# Redesigning a minibinder for an ArnR1-like protein

The target is the ArnR1-like winged helix-turn-helix domain-containing protein from Chlamydiota.

Target sequence: MTQKAMTKDEIFVLKLYELAMQSGTPYGQIDCLEIAKAIGQNTKGAQVIARDLAQANFIKKAEVNKVYLTDHGLKLVSQIVEQQQKS

Starting binder: SLNLSPEEQEMAVSRAIYRGIRGIKEAREEGKSDEEIKEVVREAFADVTANPIDEKALKELLKDYAKADKANSLSGMIRAGLKIYDKYLKQ

Computed backbone of the complex, before any changes:
Amino acid sequence: MTQKAMTKDEIFVLKLYELAMQSGTPYGQIDCLEIAKAIGQNTKGAQVIARDLAQANFIKKAEVNKVYLTDHGLKLVSQIVEQQQKS
Amino acid sequence: SLNLSPEEQEMAVSRAIYRGIRGIKEAREEGKSDEEIKEVVREAFADVTANPIDEKALKELLKDYAKADKANSLSGMIRAGLKIYDKYLKQ
């Protein structure tokens, strides 16, 4: 079975990257609720995703409801983007 | 080159392990059977190995995962996945 679809956690991380880049850095701190809205997750779903991504060190939590990529998370984003572009 | 650099392969493995952990949690929330959960794990590792994860490795992983889950330790679950990869799948 070929793997074609991103998981919702990967969709979250990629959207975080996209929004962070709009502010000029891949490490920009972005409101978790803004990400949730953009990817179609309710608040509770996004909080579970963010909690697990943070425990896996793909993101970190900052001040109220803000999240940002770690270097580990940026490497994950890079792999997702490369996989989508190799076709 | 054949595939990924060592660093890229390390991330591919980390991604696979994370997908597996999240997939198991979701499958359990949906009431999936033990056999369906095993398939979630097989699919998660499919990207990082040419051969399917065998039954022995799968049973060991799920045993280690259950122990880490009882301790509420995602990092423990990640370590269990890395151990199974190094022991059975890296070859």

All structures and binding outcomes here are computed predictions, not measurements.

## Design 1: glutamate 7 to leucine, glutamate 26 to aspartate

The predicted verdict on these two binder replacements is greatly reduced binding, so the starting binder remains the current lead. In its first helix, Glu7 forms a salt bridge with target Lys75, which leucine cannot make. Binder Glu26 lies near the like-charged target Asp9, and aspartate keeps that charge. The variant has no reliable placement on the target, so its contacts are unknown.

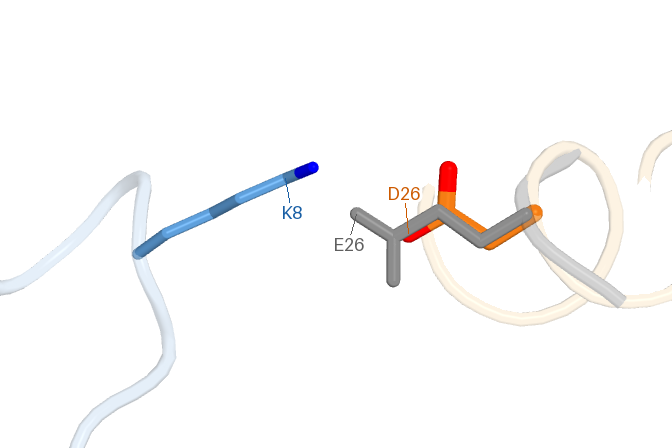
Glutamate 26 to aspartate near target Lys8, overlaid on the earlier pose, with the old side chain gray, the new one orange and the target blue. Throughout, dashed lines are the polar contacts of just the one model drawn; the description keeps to bonds found in a majority of the models.

## Design 2: arginine 19 to histidine, lysine 25 to asparagine

All told, this variant is predicted to bind far more weakly than the current lead. Binder Arg19 pairs with target Glu10, rests against Thr7 and hydrogen-bonds to the Ala5 backbone. Binder Lys25 pairs with target Asp52, though it also sits near the positive Arg51. No dependable complex emerges, perhaps because shorter, largely neutral side chains serve this acidic patch poorly.

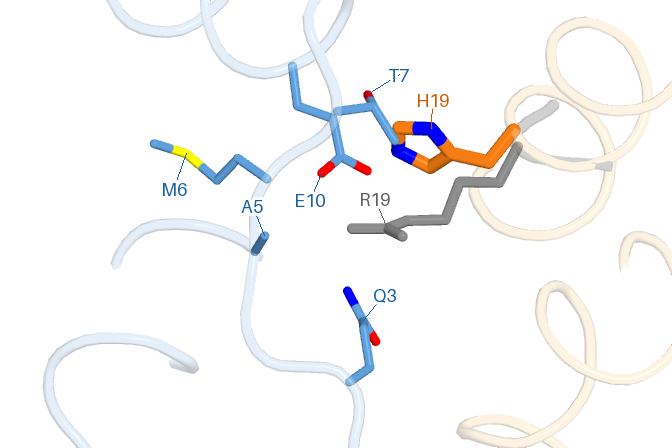
Arginine 19 to histidine, overlaid on the earlier pose beside target Ala5, Thr7 and Glu10.

## Design 3: arginine 22 to lysine, glutamate 39 to lysine

Against the current lead, this pair is predicted to make a far better binder, and both replacements are carried forward. In helix 1, Lys22 keeps arginine's packing and salt bridges with target Asp9 and Asp52. Position 39, in helix 2, makes no lasting target contact before or after.

Elsewhere, binder Leu74 gains a backbone hydrogen bond to target Gln55, binder Glu26 no longer sits near target Asp9, and binder Lys25 loses its bridge to target Asp52. Less repulsion and an adjusted fit may explain the gain, but neither replacement can be credited alone.

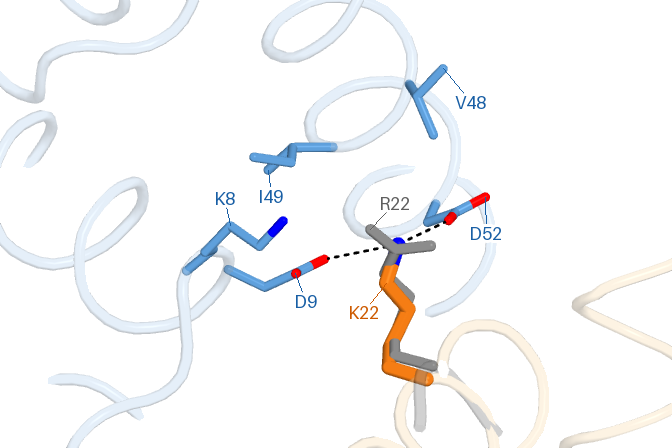
Arginine 22 to lysine, with target Asp9, Ile49 and Asp52.

## Design 4: tyrosine 18 to asparagine, serine 73 to tyrosine

The computed verdict is sharply reduced binding. In the current lead, Tyr18 of helix 1 nestles among target Asp9, Asp52, Leu53, Ala56 and Phe58, hydrogen-bonding to Asp9 and the Leu53 backbone. Binder Ser73, in a loop, only grazes target Gln55. The variant cannot be placed with confidence. Asparagine is probably too small to substitute for the ring, although added bulk at position 73 may also matter.

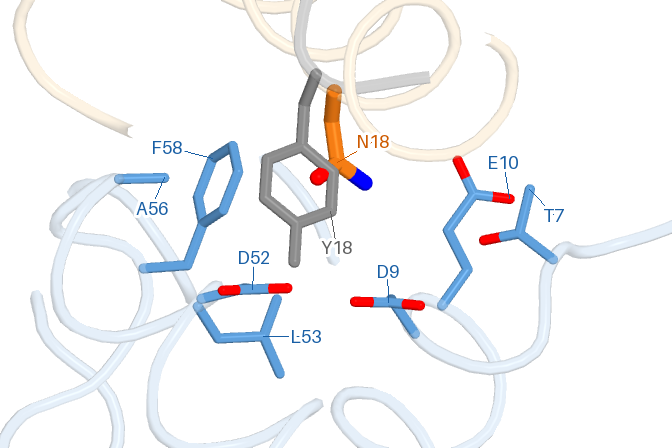
Tyrosine 18 to asparagine, overlaid on the earlier pose among target Asp9, Asp52, Leu53, Ala56 and Phe58.

## Design 5: leucine 2 to glutamate, serine 14 to lysine

Overall, this variant is expected to bind more strongly, and it becomes the current lead. Near the binder's N-terminus, Leu2 has no steady partner, whereas Glu2 forms a salt bridge with target Lys86. In helix 1, Ser14 merely brushes target His72. The longer Lys14 hydrogen-bonds to that histidine and to the target's Ala56 backbone, and lies against Phe58.

Binder Met11 loses contact with target Leu76, but the new interactions appear to outweigh that cost. Either replacement, or both, could supply the benefit.

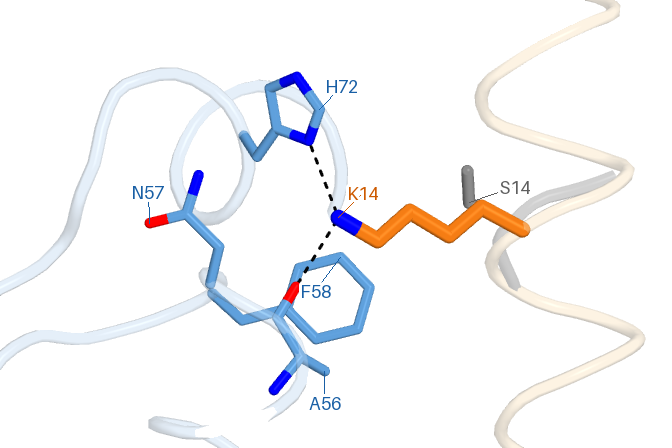
Serine 14 to lysine, with target Ala56, Asn57, Phe58 and His72.

## Design 6: threonine 49 to aspartate, serine 73 to aspartate

Relative to the current lead, these replacements are predicted to leave a much poorer binder. Both lie in loops: position 49 still has no steady target contact, and Asp73 skims target Gln55 as serine does. Binder Met11 regains target Leu76, while binder Glu2 loses its bridge to Lys86. These small changes do not readily explain so large a drop.

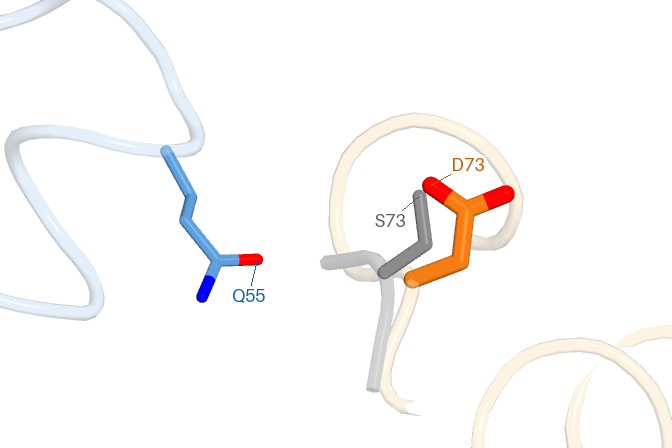
Serine 73 to aspartate beside target Gln55.

## Design 7: lysine 38 to isoleucine, tyrosine 85 to phenylalanine

The modelled verdict is far weaker binding than the current lead's. Neither Lys38 in binder helix 2 nor Tyr85 in helix 4 steadily touches the target, and the variant finds no convincing pose. Contacts do not explain this result, though an effect on the binder's own fold is possible.

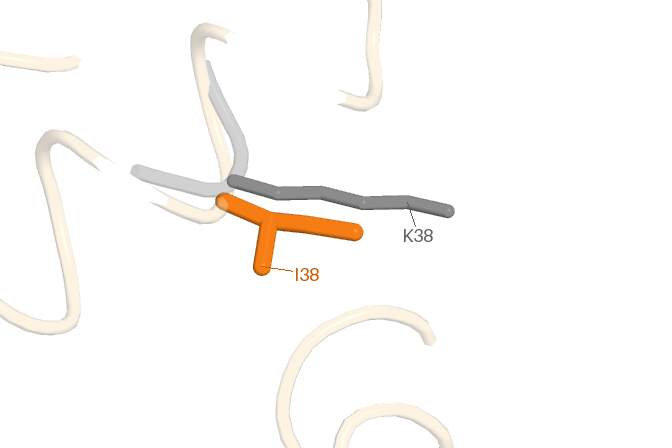
Lysine 38 to isoleucine, overlaid on the earlier pose, with no target residue close enough to draw.

## Design 8: arginine 28 to lysine, isoleucine 37 to valine

On balance, this variant is predicted to bind about as well as the current lead, which stays in place. Position 28 in helix 1 keeps its positive charge, and position 37 in helix 2 stays branched and hydrophobic. Neither engages the target before or after, consistent with the neutral result.

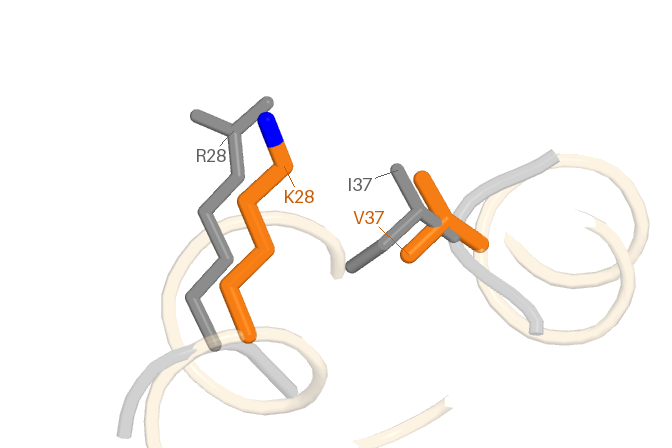
Arginine 28 to lysine and isoleucine 37 to valine, with no target residue near enough to show.

## Design 9: alanine 12 to glutamine, tyrosine 85 to phenylalanine

Set against the current lead, this pair is expected to give a far poorer binder. Gln12 in helix 1 makes only glancing contact with target Gln79, as alanine does, and binder Phe85 has no steady target partner. The bridge from binder Glu2 to target Lys86 disappears. Phe85 now features in two large losses, which casts suspicion on it without isolating it.

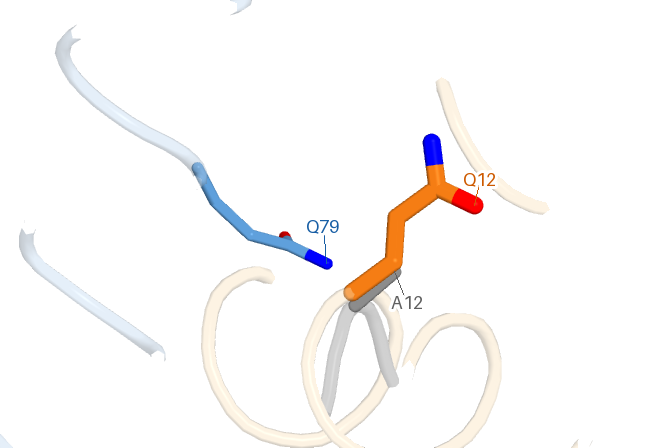
Alanine 12 to glutamine beside target Gln79.

## Design 10: isoleucine 21 to tryptophan, tyrosine 85 to phenylalanine

The verdict here is a large predicted loss against the current lead. Unlike isoleucine, Trp21 in helix 1 reaches target Asp52 and Gln55. Binder Glu26 gains a bridge to target Lys8, and binder Met11 trades target Gln79 for Leu76.

However, binder Lys14 loses its hold on target Ala56 and Phe58, and binder Glu8 approaches the like-charged target Glu82. The new contacts may come at the expense of better ones, but Phe85, still away from the interface, prevents blaming tryptophan alone.

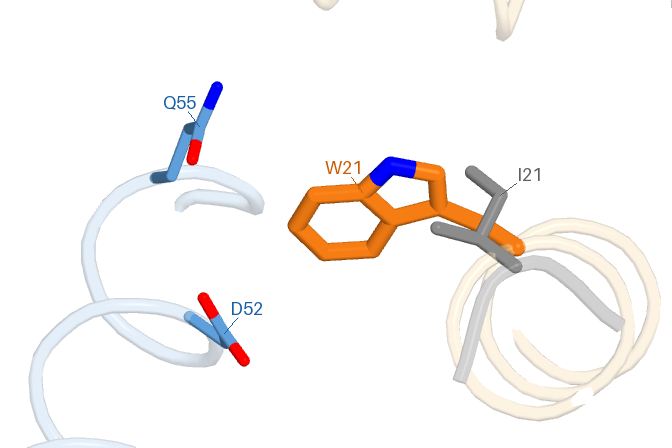
Isoleucine 21 to tryptophan, with target Asp52 and Gln55.

## Design 11: alanine 16 to leucine, asparagine 72 to glutamine

All told, the computed binding is much weaker than the current lead's. Position 16 in helix 1 makes no sustained target contact in either form, and loop position 72 continues to graze target Gln55. Binder Met11 loses its packing against target Gln79, which hardly accounts for the size of the decline.

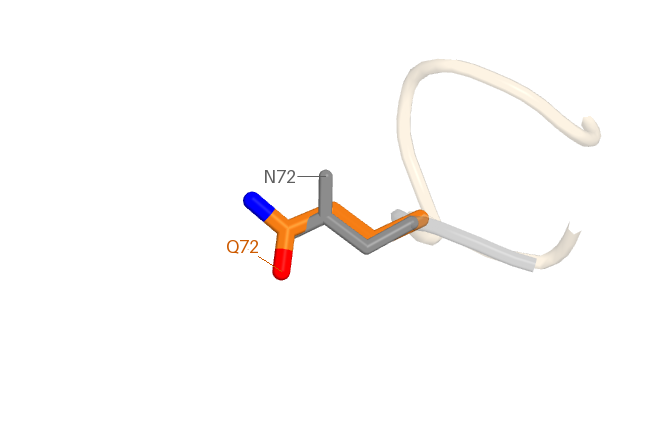
Asparagine 72 to glutamine, with no target residue within drawing range.

## Design 12: glutamate 7 to alanine, leucine 74 to tyrosine

Compared with the current lead, this design is predicted to be a much poorer binder. Ala7 gives up what is by now a faint contact with target Lys75. In helix 4, Tyr74 still lies against target Gln55 and Ala56, but lacks leucine's contact with Asp52 and backbone hydrogen bond to Gln55.

Binder Lys14 also loses target Ala56 and Phe58, binder Glu2 loses target Lys86, and binder Glu8 nears target Glu82. The larger ring may disturb the fit, despite a new bridge from binder Glu26 to target Lys8.

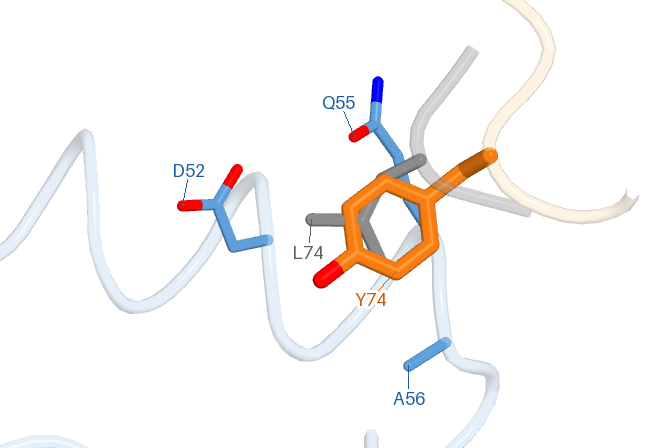
Leucine 74 to tyrosine, with target Asp52, Gln55 and Ala56.

## Design 13: arginine 15 to tyrosine, leucine 74 to glutamine

The predicted verdict is greatly reduced binding. In the current lead, Arg15 of helix 1 bridges to target Glu10, leans on Leu76 and hydrogen-bonds to Gln83. Tyr15 hydrogen-bonds to Glu10 and contacts Phe58 and Leu76, but cannot pair charges.

Binder Gln74 loses target Ala56 and the hydrogen bond to Gln55, while binder Glu8 and Arg19 also lose hydrogen bonds. Both the missing charge and the lost hydrophobic contact could contribute.

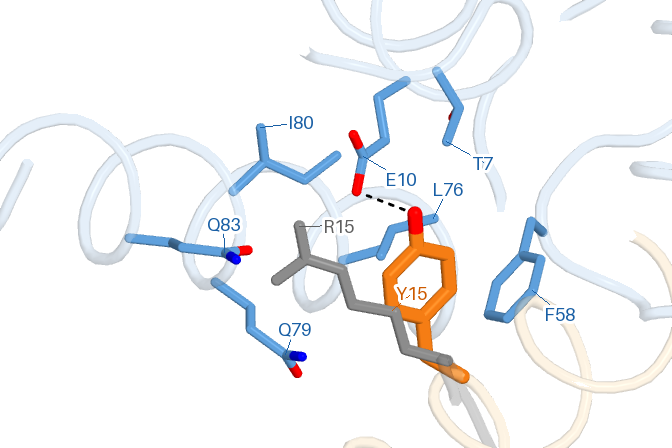
Arginine 15 to tyrosine, with target Glu10, Phe58, Leu76 and Gln83.

## Design 14: arginine 15 to tyrosine, serine 73 to methionine

Taken together, these replacements are expected to bind the target far more weakly than the current lead does. The binder adopts a different pose. Its Tyr15 lies against target Lys75, Leu76 and Gln79 and hydrogen-bonds to the His72 backbone, while its Met73 meets target Asp9, Ile49 and Asp52. Arginine's lost bridge to Glu10 may help set the orientation, or methionine may favor another one.

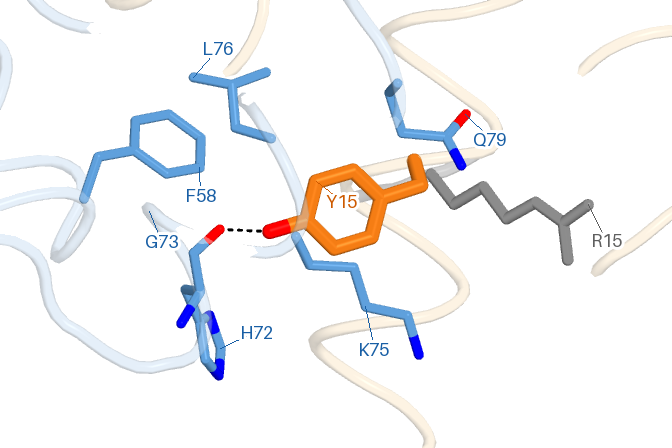
Arginine 15 to tyrosine, with the old binder overlaid on the new pose near target His72, Lys75, Leu76 and Gln79.

## Design 15: methionine 11 to glutamate, glutamate 43 to glutamine

Against the current lead, the prediction is a far poorer binder. Met11 in helix 1 fits among target Phe58, His72, Lys75 and Gln79, whereas Glu43 in helix 2 only brushes target Met1. The variant has no trustworthy pose. A plausible cause is the cost of stripping water from a charged glutamate where nonpolar methionine normally sits.

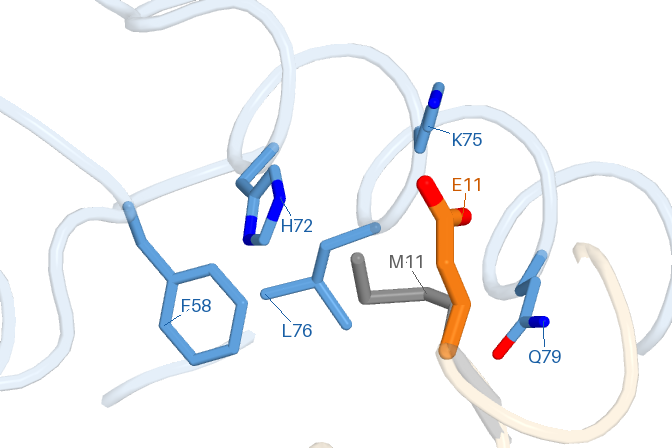
Methionine 11 to glutamate, overlaid on the earlier pose among target Phe58, His72, Lys75 and Gln79.

## Design 16: arginine 15 to proline, aspartate 47 to glutamate

The computed verdict is reduced binding relative to the current lead. Binder Pro15 touches target Phe58, Leu76 and Gln79 but gives up arginine's polar links, and Glu47 in helix 2 loses aspartate's contact with target Thr2.

The pose shifts: binder Glu7 and Lys14 gain contacts with target His72, binder Glu2 loses target Lys86, and binder Glu8 and Met11 lose target Gln79. Proline's lack of charge and tendency to distort helices may both play a part.

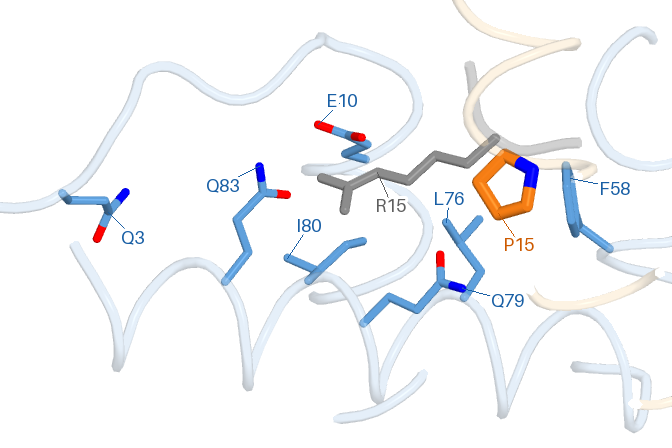
Arginine 15 to proline, with target Glu10, Phe58, Leu76 and Gln79.

## The final design and what the predictions favor

Design 5 is the best overall, with far stronger predicted binding than the start and a confidently modelled interface. It combines leucine 2 to glutamate, serine 14 to lysine, arginine 22 to lysine and glutamate 39 to lysine.

Final binder: SENLSPEEQEMAVKRAIYRGIKGIKEAREEGKSDEEIKKVVREAFADVTANPIDEKALKELLKDYAKADKANSLSGMIRAGLKIYDKYLKQ

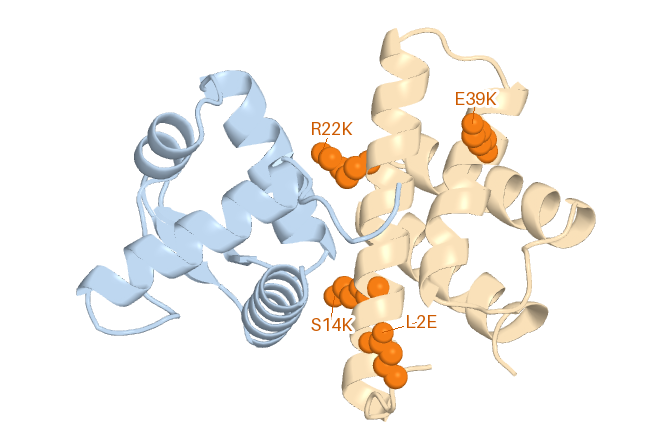
The final complex, with the target pale blue, the binder pale orange and the side chains that differ from the start as orange spheres.

The predictions favor an interface carried by binder helix 1, with positive side chains facing the target's acids: Arg15 and Arg19 at Glu10, and Lys22 at Asp9 and Asp52. Around target Phe58, they favor the binder's nonpolar Met11, aromatic Tyr18 and long, hydrogen-bonding Lys14. The binder's aliphatic Leu74 and Ile78 cover target Ala56, and its acidic Glu2 reaches target Lys86.

Because replacements come in pairs, these preferences are inferences. The predictions argue against removing the charge at binder positions 15 or 19, shrinking Tyr18, charging position 11, or making position 74 aromatic or polar. Ser73 and Tyr85 are also best kept despite little or no target contact, since every design that alters either is predicted to bind far more weakly.